Engineer: The site on our target, a PRD domain-containing protein from Anaerostipes hadrus, mixes oily and aromatic side chains with charged ones on a mostly helical surface. A binder has to cover the former without stranding the latter. Ours is a nanobody, and numbering runs sequentially along each chain.

Target: MNQITELINTVLQIVRIHFKIDLNEESISYERFLTHLKFFAARVFDHMEYKDTMQEIYKVMVEQNENAFSGVKKIAEYIKKQYNYKLTIDEQLYLLIHIKRILDEQTK

Starting binder: EVKLVESGGGLVQPGGSLRLSCAASGSISILPFVGWYRQTPGKQRDLVADIMRPGDTYYGDSVKGRFTISRDNTKNTVYLQMNSLKPEDTAVYYCYGETFNLQEYWGQGTQVTVSS

In silico complex, binder last:
Amino acid sequence: MNQITELINTVLQIVRIHFKIDLNEESISYERFLTHLKFFAARVFDHMEYKDTMQEIYKVMVEQNENAFSGVKKIAEYIKKQYNYKLTIDEQLYLLIHIKRILDEQTK
Amino acid sequence: EVKLVESGGGLVQPGGSLRLSCAASGSISILPFVGWYRQTPGKQRDLVADIMRPGDTYYGDSVKGRFTISRDNTKNTVYLQMNSLKPEDTAVYYCYGETFNLQEYWGQGTQVTVSS
Repeated sequence: MNQITELINTVLQIVRIHFKIDLNEESISYERFLTHLKFFAARVFDHMEYKDTMQEIYKVMVEQNENAFSGVKKIAEYIKKQYNYKLTIDEQLYLLIHIKRILDEQTK
Repeated sequence: EVKLVESGGGLVQPGGSLRLSCAASGSISILPFVGWYRQTPGKQRDLVADIMRPGDTYYGDSVKGRFTISRDNTKNTVYLQMNSLKPEDTAVYYCYGETFNLQEYWGQGTQVTVSS
């Protein structure tokens, strides 16, 4: 199992455990999240970063989505500890929106 | 508020190509996701492709390798290059965008017909 696959699987497991949900692997929202995680993993291992361009939006989104953001924080802690990679605010925002979409679908 | 207008649809033979454009009336940069859905009569809209503001892309399995999405922030436009078109690609193609709060914006649609 390569490091990209390990990262992706661990992030997905963090989401499952932290939110106590089953991920619907046949859903479009899951496929979009998985695809994003592939790009995210590539950035982690290539030491590439999104630039911080959305500071104002970040403040609003964190305040309005504290539950979803708690999952983003767990992912950020894992990535920092395991790969010494600090998520930029833009990276956190895109993780947040993917998680928010998945969580919103669970409540239907 | 964002208004989305599609163009570039039409009739094409199997194996042909078309390029769809979607022009936005507001800044496309406020939409973290922009892309394309398609719909055949009697069926739900299917996500064809989207592109995130930083450039990350998603493609549905049926179009992967044949379709390419891109965005030009200076023109507030999103493009869908469709190659190797099949009769199964016949549909109305809708430009869409999502805000950070998952509010959706939709265009009126453009017909793509792939027929010999």

Analyst: Every structure and binding outcome here is computed, not measured. At the start, the binder's CDR1 lies against target Y94 and I97, CDR2 reaches target R32 and R43 with its aspartates, and CDR3 covers a hydrophobic patch and the nearby R101.

Engineer: With that design as the baseline, is D56Y good or bad for binding?

Analyst: Bad, by prediction. Binder D56, in CDR2, forms a salt bridge with target R43, hydrogen-bonds to Y50 and touches F39. Tyrosine still meets F39 and hydrogen-bonds to R43, but gives up the charge pairing and the Y50 bond. Here the ring apparently does not repay those losses.

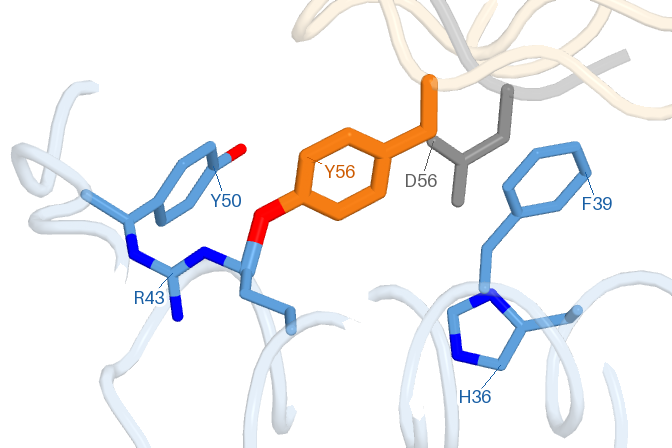
D56Y near target H36, F39, R43 and Y50, with the old side chain gray, the new one orange and target residues blue. Only one of the repeated predictions is pictured each time, with dashes for its possible hydrogen bonds; a bond that most other predictions lack is treated as absent in the text.

Engineer: True or false: D50Q/F100Q changes binding very little.

Analyst: False; predicted binding deteriorates sharply. Binder D50, in CDR2, pairs with target R32, while F100, in CDR3, rests on target M54, I57, M61, L93 and I97. Glutamines remove both a charge and a hydrophobic ring. The variant cannot be placed reliably, and either loss could be responsible.

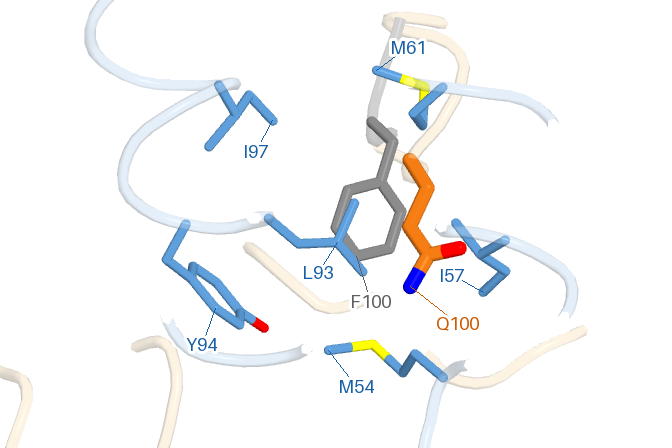
F100Q laid onto the earlier design's pose, with target M54, I57, M61, L93, Y94 and I97.

Engineer: Does the P54M/E98Q variant bind more tightly than the baseline?

Analyst: No, about as tightly in the prediction. Methionine at CDR2 position 54 keeps proline's contacts with target Y50 and Y94, reaches E91 and adds a backbone hydrogen bond to Y50. In CDR3, glutamine replaces E98's salt bridges to target R32 and R101 with a hydrogen bond to R101. Gain and loss may cancel, or both may be small. The baseline stays.

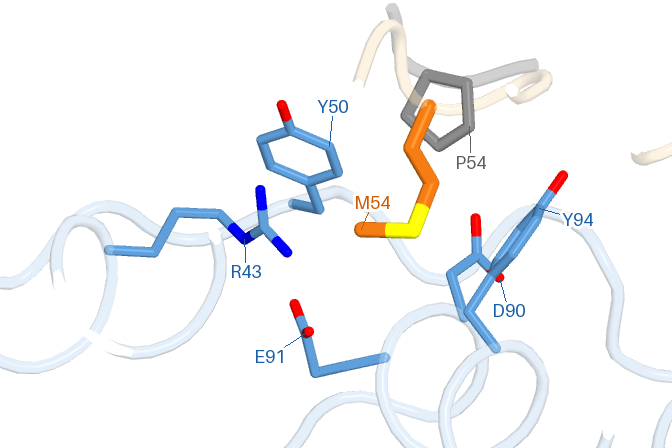
P54M beside target R43, Y50, D90, E91 and Y94.

Engineer: What happens to affinity with P32A?

Analyst: Predicted affinity rises, and this becomes the baseline. Binder P32, in CDR1, touches target Y94 and I97. Alanine lets go of I97 but stays against Y94 and gains a backbone hydrogen bond to it, while binder F100 trades target M61 for Y94. Replacing proline frees the backbone and restores an amide hydrogen, which may help the loop settle.

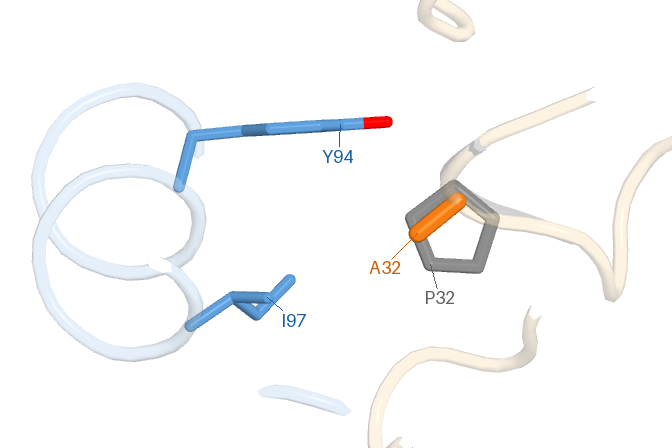
P32A next to target Y94 and I97.

Engineer: What consequence does Y58H/E98R have for binding?

Analyst: It is predicted to become much weaker, with no dependable arrangement for the complex. Binder Y58, in CDR2, had covered target E31, R32 and T35, and histidine offers a smaller ring. Arginine at 98 puts a positive charge where glutamate paired with target R32 and R101. Repulsion is plausible, though the mutations are not separated.

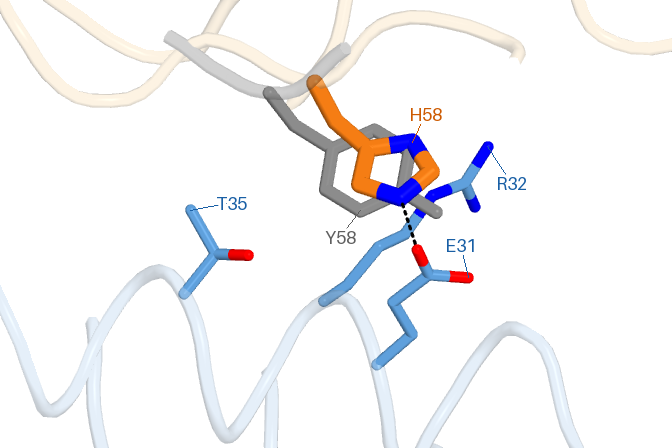
Y58H beside target E31, R32 and T35.

Engineer: Would Y58V/L102W make the binder better?

Analyst: Probably not; it looks far worse. Valine retains only target T35 from the tyrosine's contacts. In CDR3, L102 lies along target K100 and R101, whose long side chains offer hydrocarbon surface, whereas tryptophan meets only R101. Binder framework residue L47 also leaves target R32. Coverage shrinks at both positions, so neither can be singled out.

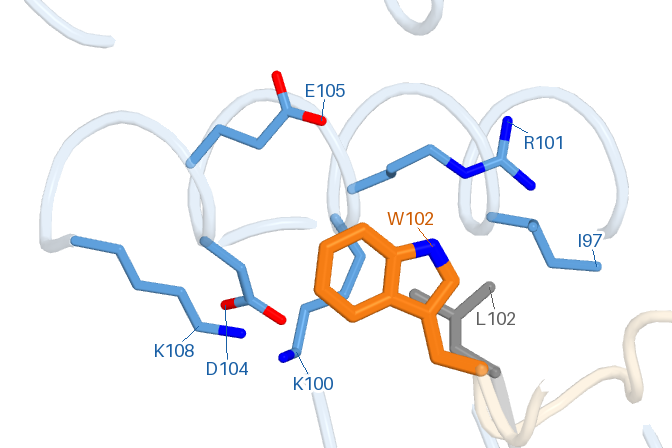
L102W among target I97, K100, R101, D104, E105 and K108.

Engineer: Is D50Y/M52I good or bad for binding?

Analyst: Very bad, as modelled. Tyrosine forfeits the salt bridge to target R32 and only grazes its surroundings. Isoleucine at CDR2 position 52 keeps target Y94 but loses methionine's contact with H36. Binder Y37 and Y96 now meet R32 as L47 leaves it, but these neutral contacts may be poor substitutes for a countercharge.

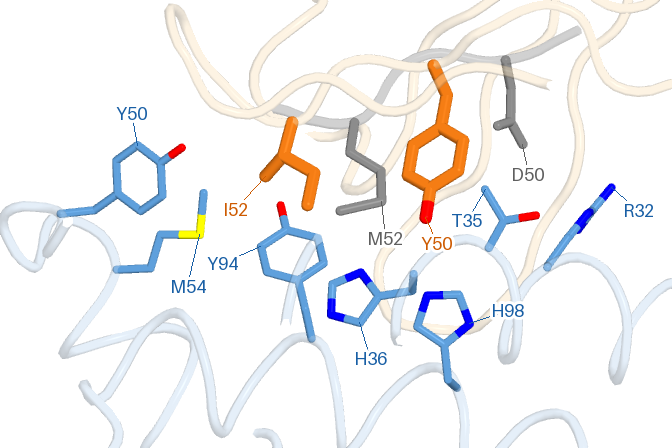
M52I and D50Y with target R32, T35, H36, Y50, M54, Y94 and H98.

Engineer: True or false: M52N/Y58D changes binding very little.

Analyst: False; predicted binding improves, and both mutations enter the baseline. Asparagine keeps target Y94 and exchanges the H36 contact for a hydrogen bond to target Y50. Aspartate gives up the ring's broad coverage but hydrogen-bonds to target T35. These polar bonds may outweigh its closeness to the negative target E31 and the loss of binder L47's contact with R32. The credit belongs to the pair.

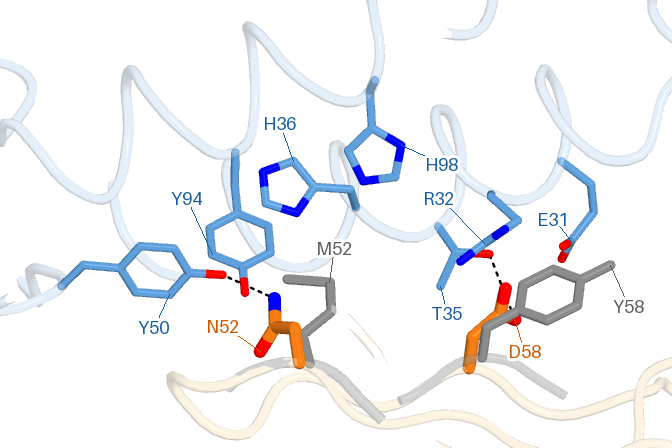
Y58D and M52N with target E31, R32, T35, H36, Y50, Y94 and H98.

Engineer: On this baseline, does D56Y give tighter binding?

Analyst: No, the prediction is much weaker binding. Aspartate holds target R43, F39 and Y50, whereas tyrosine only leans on Y50. Binder D50 also loses its salt bridge to target R32, and binder D58 its hydrogen bond to T35, suggesting a disturbance across CDR2.

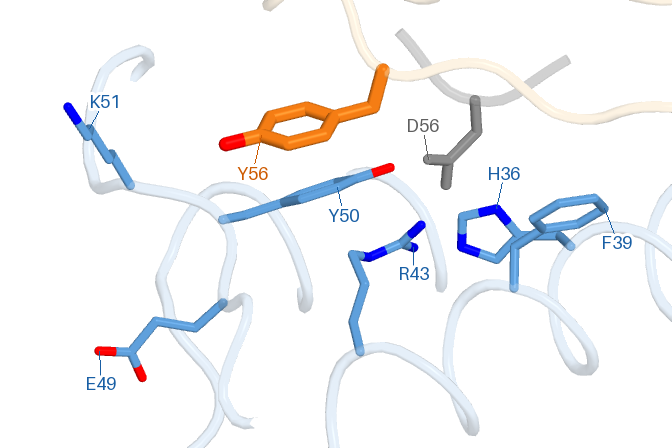
D56Y near target H36, F39, R43, E49, Y50 and K51.

Engineer: What happens to affinity with D50I/F100D?

Analyst: Predicted affinity falls steeply, and no trustworthy pose emerges. Isoleucine cannot balance the charge of target R32, and aspartate would bring a charge into the oily patch around target I57, L93 and I97 that phenylalanine covered. Both mismatches could contribute.

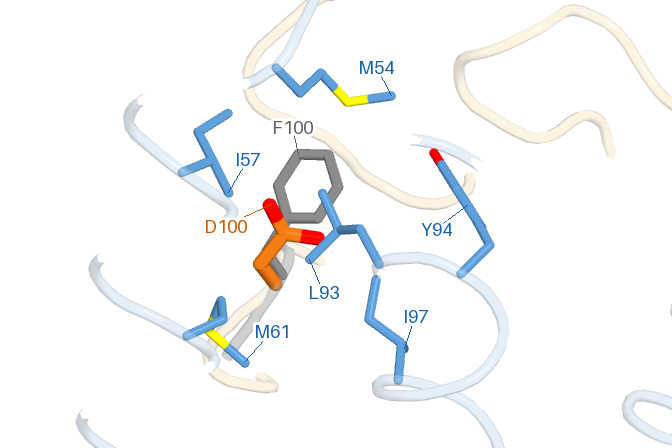
F100D laid onto the earlier design's pose, with target M54, I57, M61, L93, Y94 and I97.

Engineer: What consequence does P54L/D56Y have?

Analyst: Predicted binding becomes stronger, and the baseline takes both. Leucine touches target D90 and Y94, where proline touched Y50 and Y94. Tyrosine now nestles against target H36, F39, F40 and R43, with a hydrogen bond to R43. Binder R53 gains contact with Y94, although binder N52 and D58 lose their hydrogen bonds.

D56Y alone does badly on the same baseline, so leucine makes the difference in its company, perhaps by letting the loop seat the ring. Leucine's effect without the tyrosine is unknown.

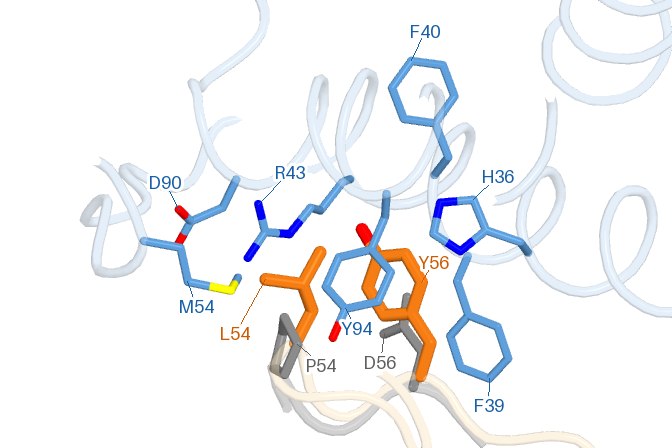
D56Y and P54L with target H36, F39, F40, R43, M54, D90 and Y94.

Engineer: Would R53L/Y56M make the binder better?

Analyst: Probably not; it looks much worse. Leucine at CDR2 position 53 preserves the contact with target M54 and the backbone bond to Y94, but loses arginine's packing against that ring. Methionine still reaches target H36, F39 and R43, yet misses F40 and the hydrogen bond to R43. Hydrophobic bulk alone seems insufficient for this pair, even with binder D58 bonding to target T35 again.

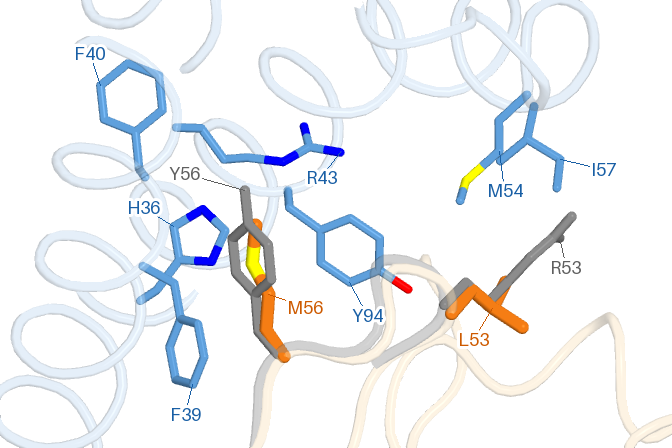
Y56M and R53L with target H36, F39, F40, R43, M54, I57 and Y94.

Engineer: Is A32H good or bad for binding?

Analyst: Bad, in the prediction. Histidine keeps alanine's hold on target Y94, adds I97 and hydrogen-bonds to R101. However, binder F33 loses Y94 and I97, and binder R53 loses its packing against Y94. The larger side chain seems to gain contacts at its neighbours' expense.

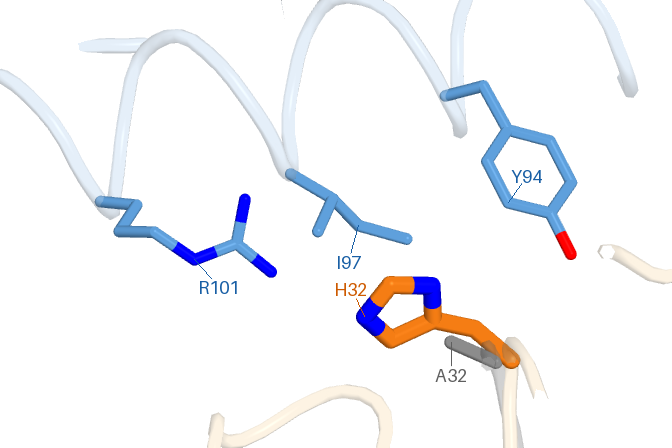
A32H beside target Y94, I97 and R101.

Engineer: True or false: F100Y/L102P changes binding very little.

Analyst: False; predicted binding deteriorates. Tyrosine covers most of phenylalanine's patch but loses target Y94 and brings a hydroxyl to an oily surface. Proline abandons leucine's contacts with target K100 and R101 and may constrain CDR3. Target R32 also switches its salt bridge from binder E98 to D58. Either mutation could drive the decline.

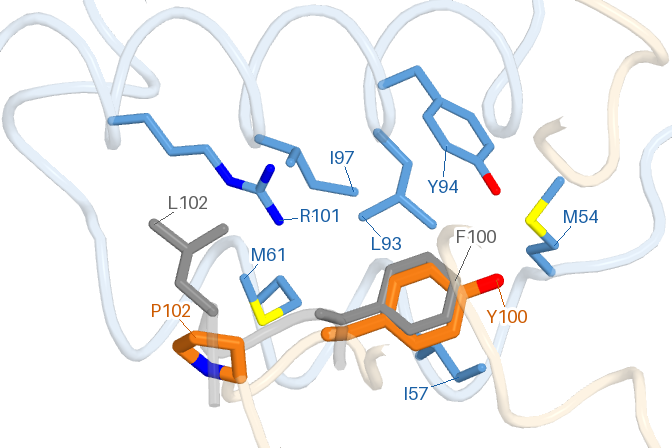
F100Y and L102P with target M54, I57, M61, L93, Y94, I97 and R101.

Engineer: Does F33M/D58A bind more tightly than the baseline?

Analyst: No, less tightly, as computed. Binder F33, in CDR1, fits against target Y94, I97 and H98, while methionine merely brushes R32. Alanine removes the like charge near target E31 but scarcely reaches T35, and binder D50 loses its salt bridge. Any relief from repulsion appears too small to cover these losses.

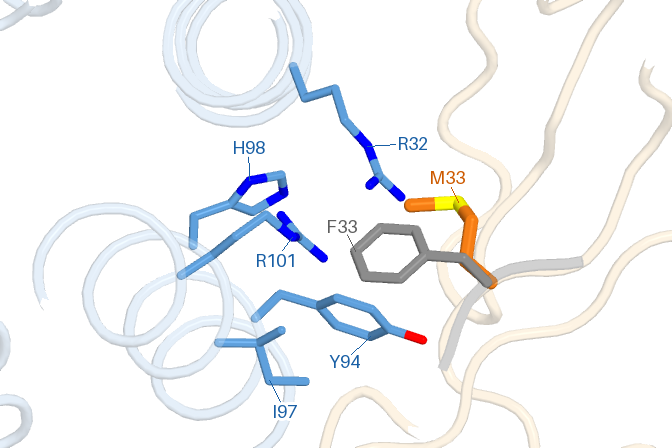
F33M with target R32, Y94, I97, H98 and R101.

Engineer: What happens to affinity with A32V/T57N?

Analyst: Predicted affinity drops a long way. Valine keeps the backbone bond to target Y94 and reaches I97, but binder F33 loses I97, R53 loses packing against Y94, and Y56 loses target F40. In CDR2, T57 only skims target T35 and F39, and asparagine makes no lasting contact. The pattern resembles the crowding inferred in the A32H round, though T57N may share the blame.

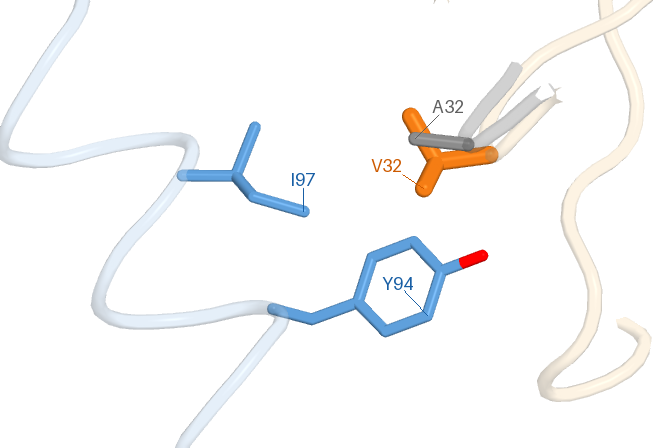
A32V next to target Y94 and I97.

Engineer: What consequence does L54G have?

Analyst: Binding is predicted to become far weaker. Leucine lies against target D90 and Y94, whereas glycine hardly meets the target. Binder A32 and R53 lose their packing against Y94, and binder D50 its salt bridge to R32, despite a few new contacts elsewhere. Removing the side chain and loosening the backbone probably unsettles the loop.

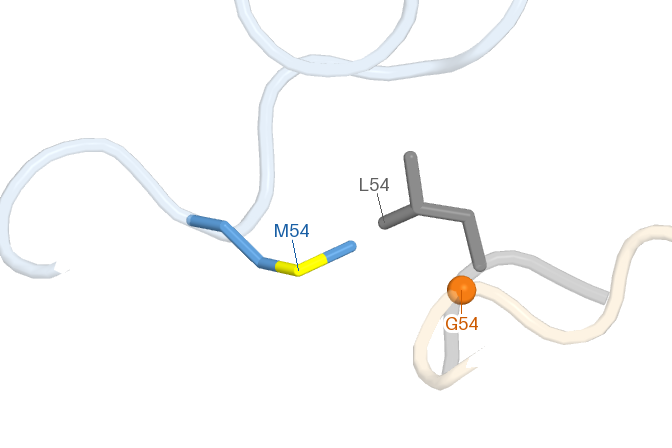
L54G, with the old binder laid onto the new pose and target M54 drawn.

Engineer: Which design is best overall?

Analyst: The one carrying P32A/M52N/P54L/D56Y/Y58D. It is predicted to bind far better than the start, with a confidently modelled interface.

Final binder: EVKLVESGGGLVQPGGSLRLSCAASGSISILAFVGWYRQTPGKQRDLVADINRLGYTDYGDSVKGRFTISRDNTKNTVYLQMNSLKPEDTAVYYCYGETFNLQEYWGQGTQVTVSS

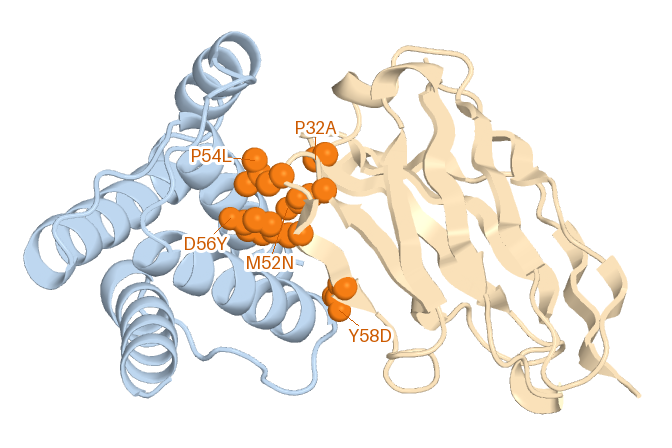
The whole final complex, with the target pale blue, the binder pale orange and side chains that differ from the start as orange spheres.

Engineer: So what does this target want from a binder?

Analyst: The predictions favor close packing around target Y94, shared by binder A32, F33, N52, R53, L54 and F100. Position 32 does best small, with its backbone free to hydrogen-bond. Position 54 suits leucine, which appears to let binder Y56 fit among target H36, F39, F40 and R43. Binder N52 and D58 help as a pair.

They also favor keeping aromatic F33 and F100 on the hydrophobic surfaces, L102 along target K100 and R101, and acidic D50 and E98 facing the target's arginines. That evidence comes from paired mutations, and glutamine at 98 is tolerated alongside P54M.

In these models, the things to avoid are bulk at binder position 32, glycine at 54, tyrosine at 56 while proline remains at 54 and, less certainly, polar groups at 100, a positive charge at 98 or loss of the acid at 50.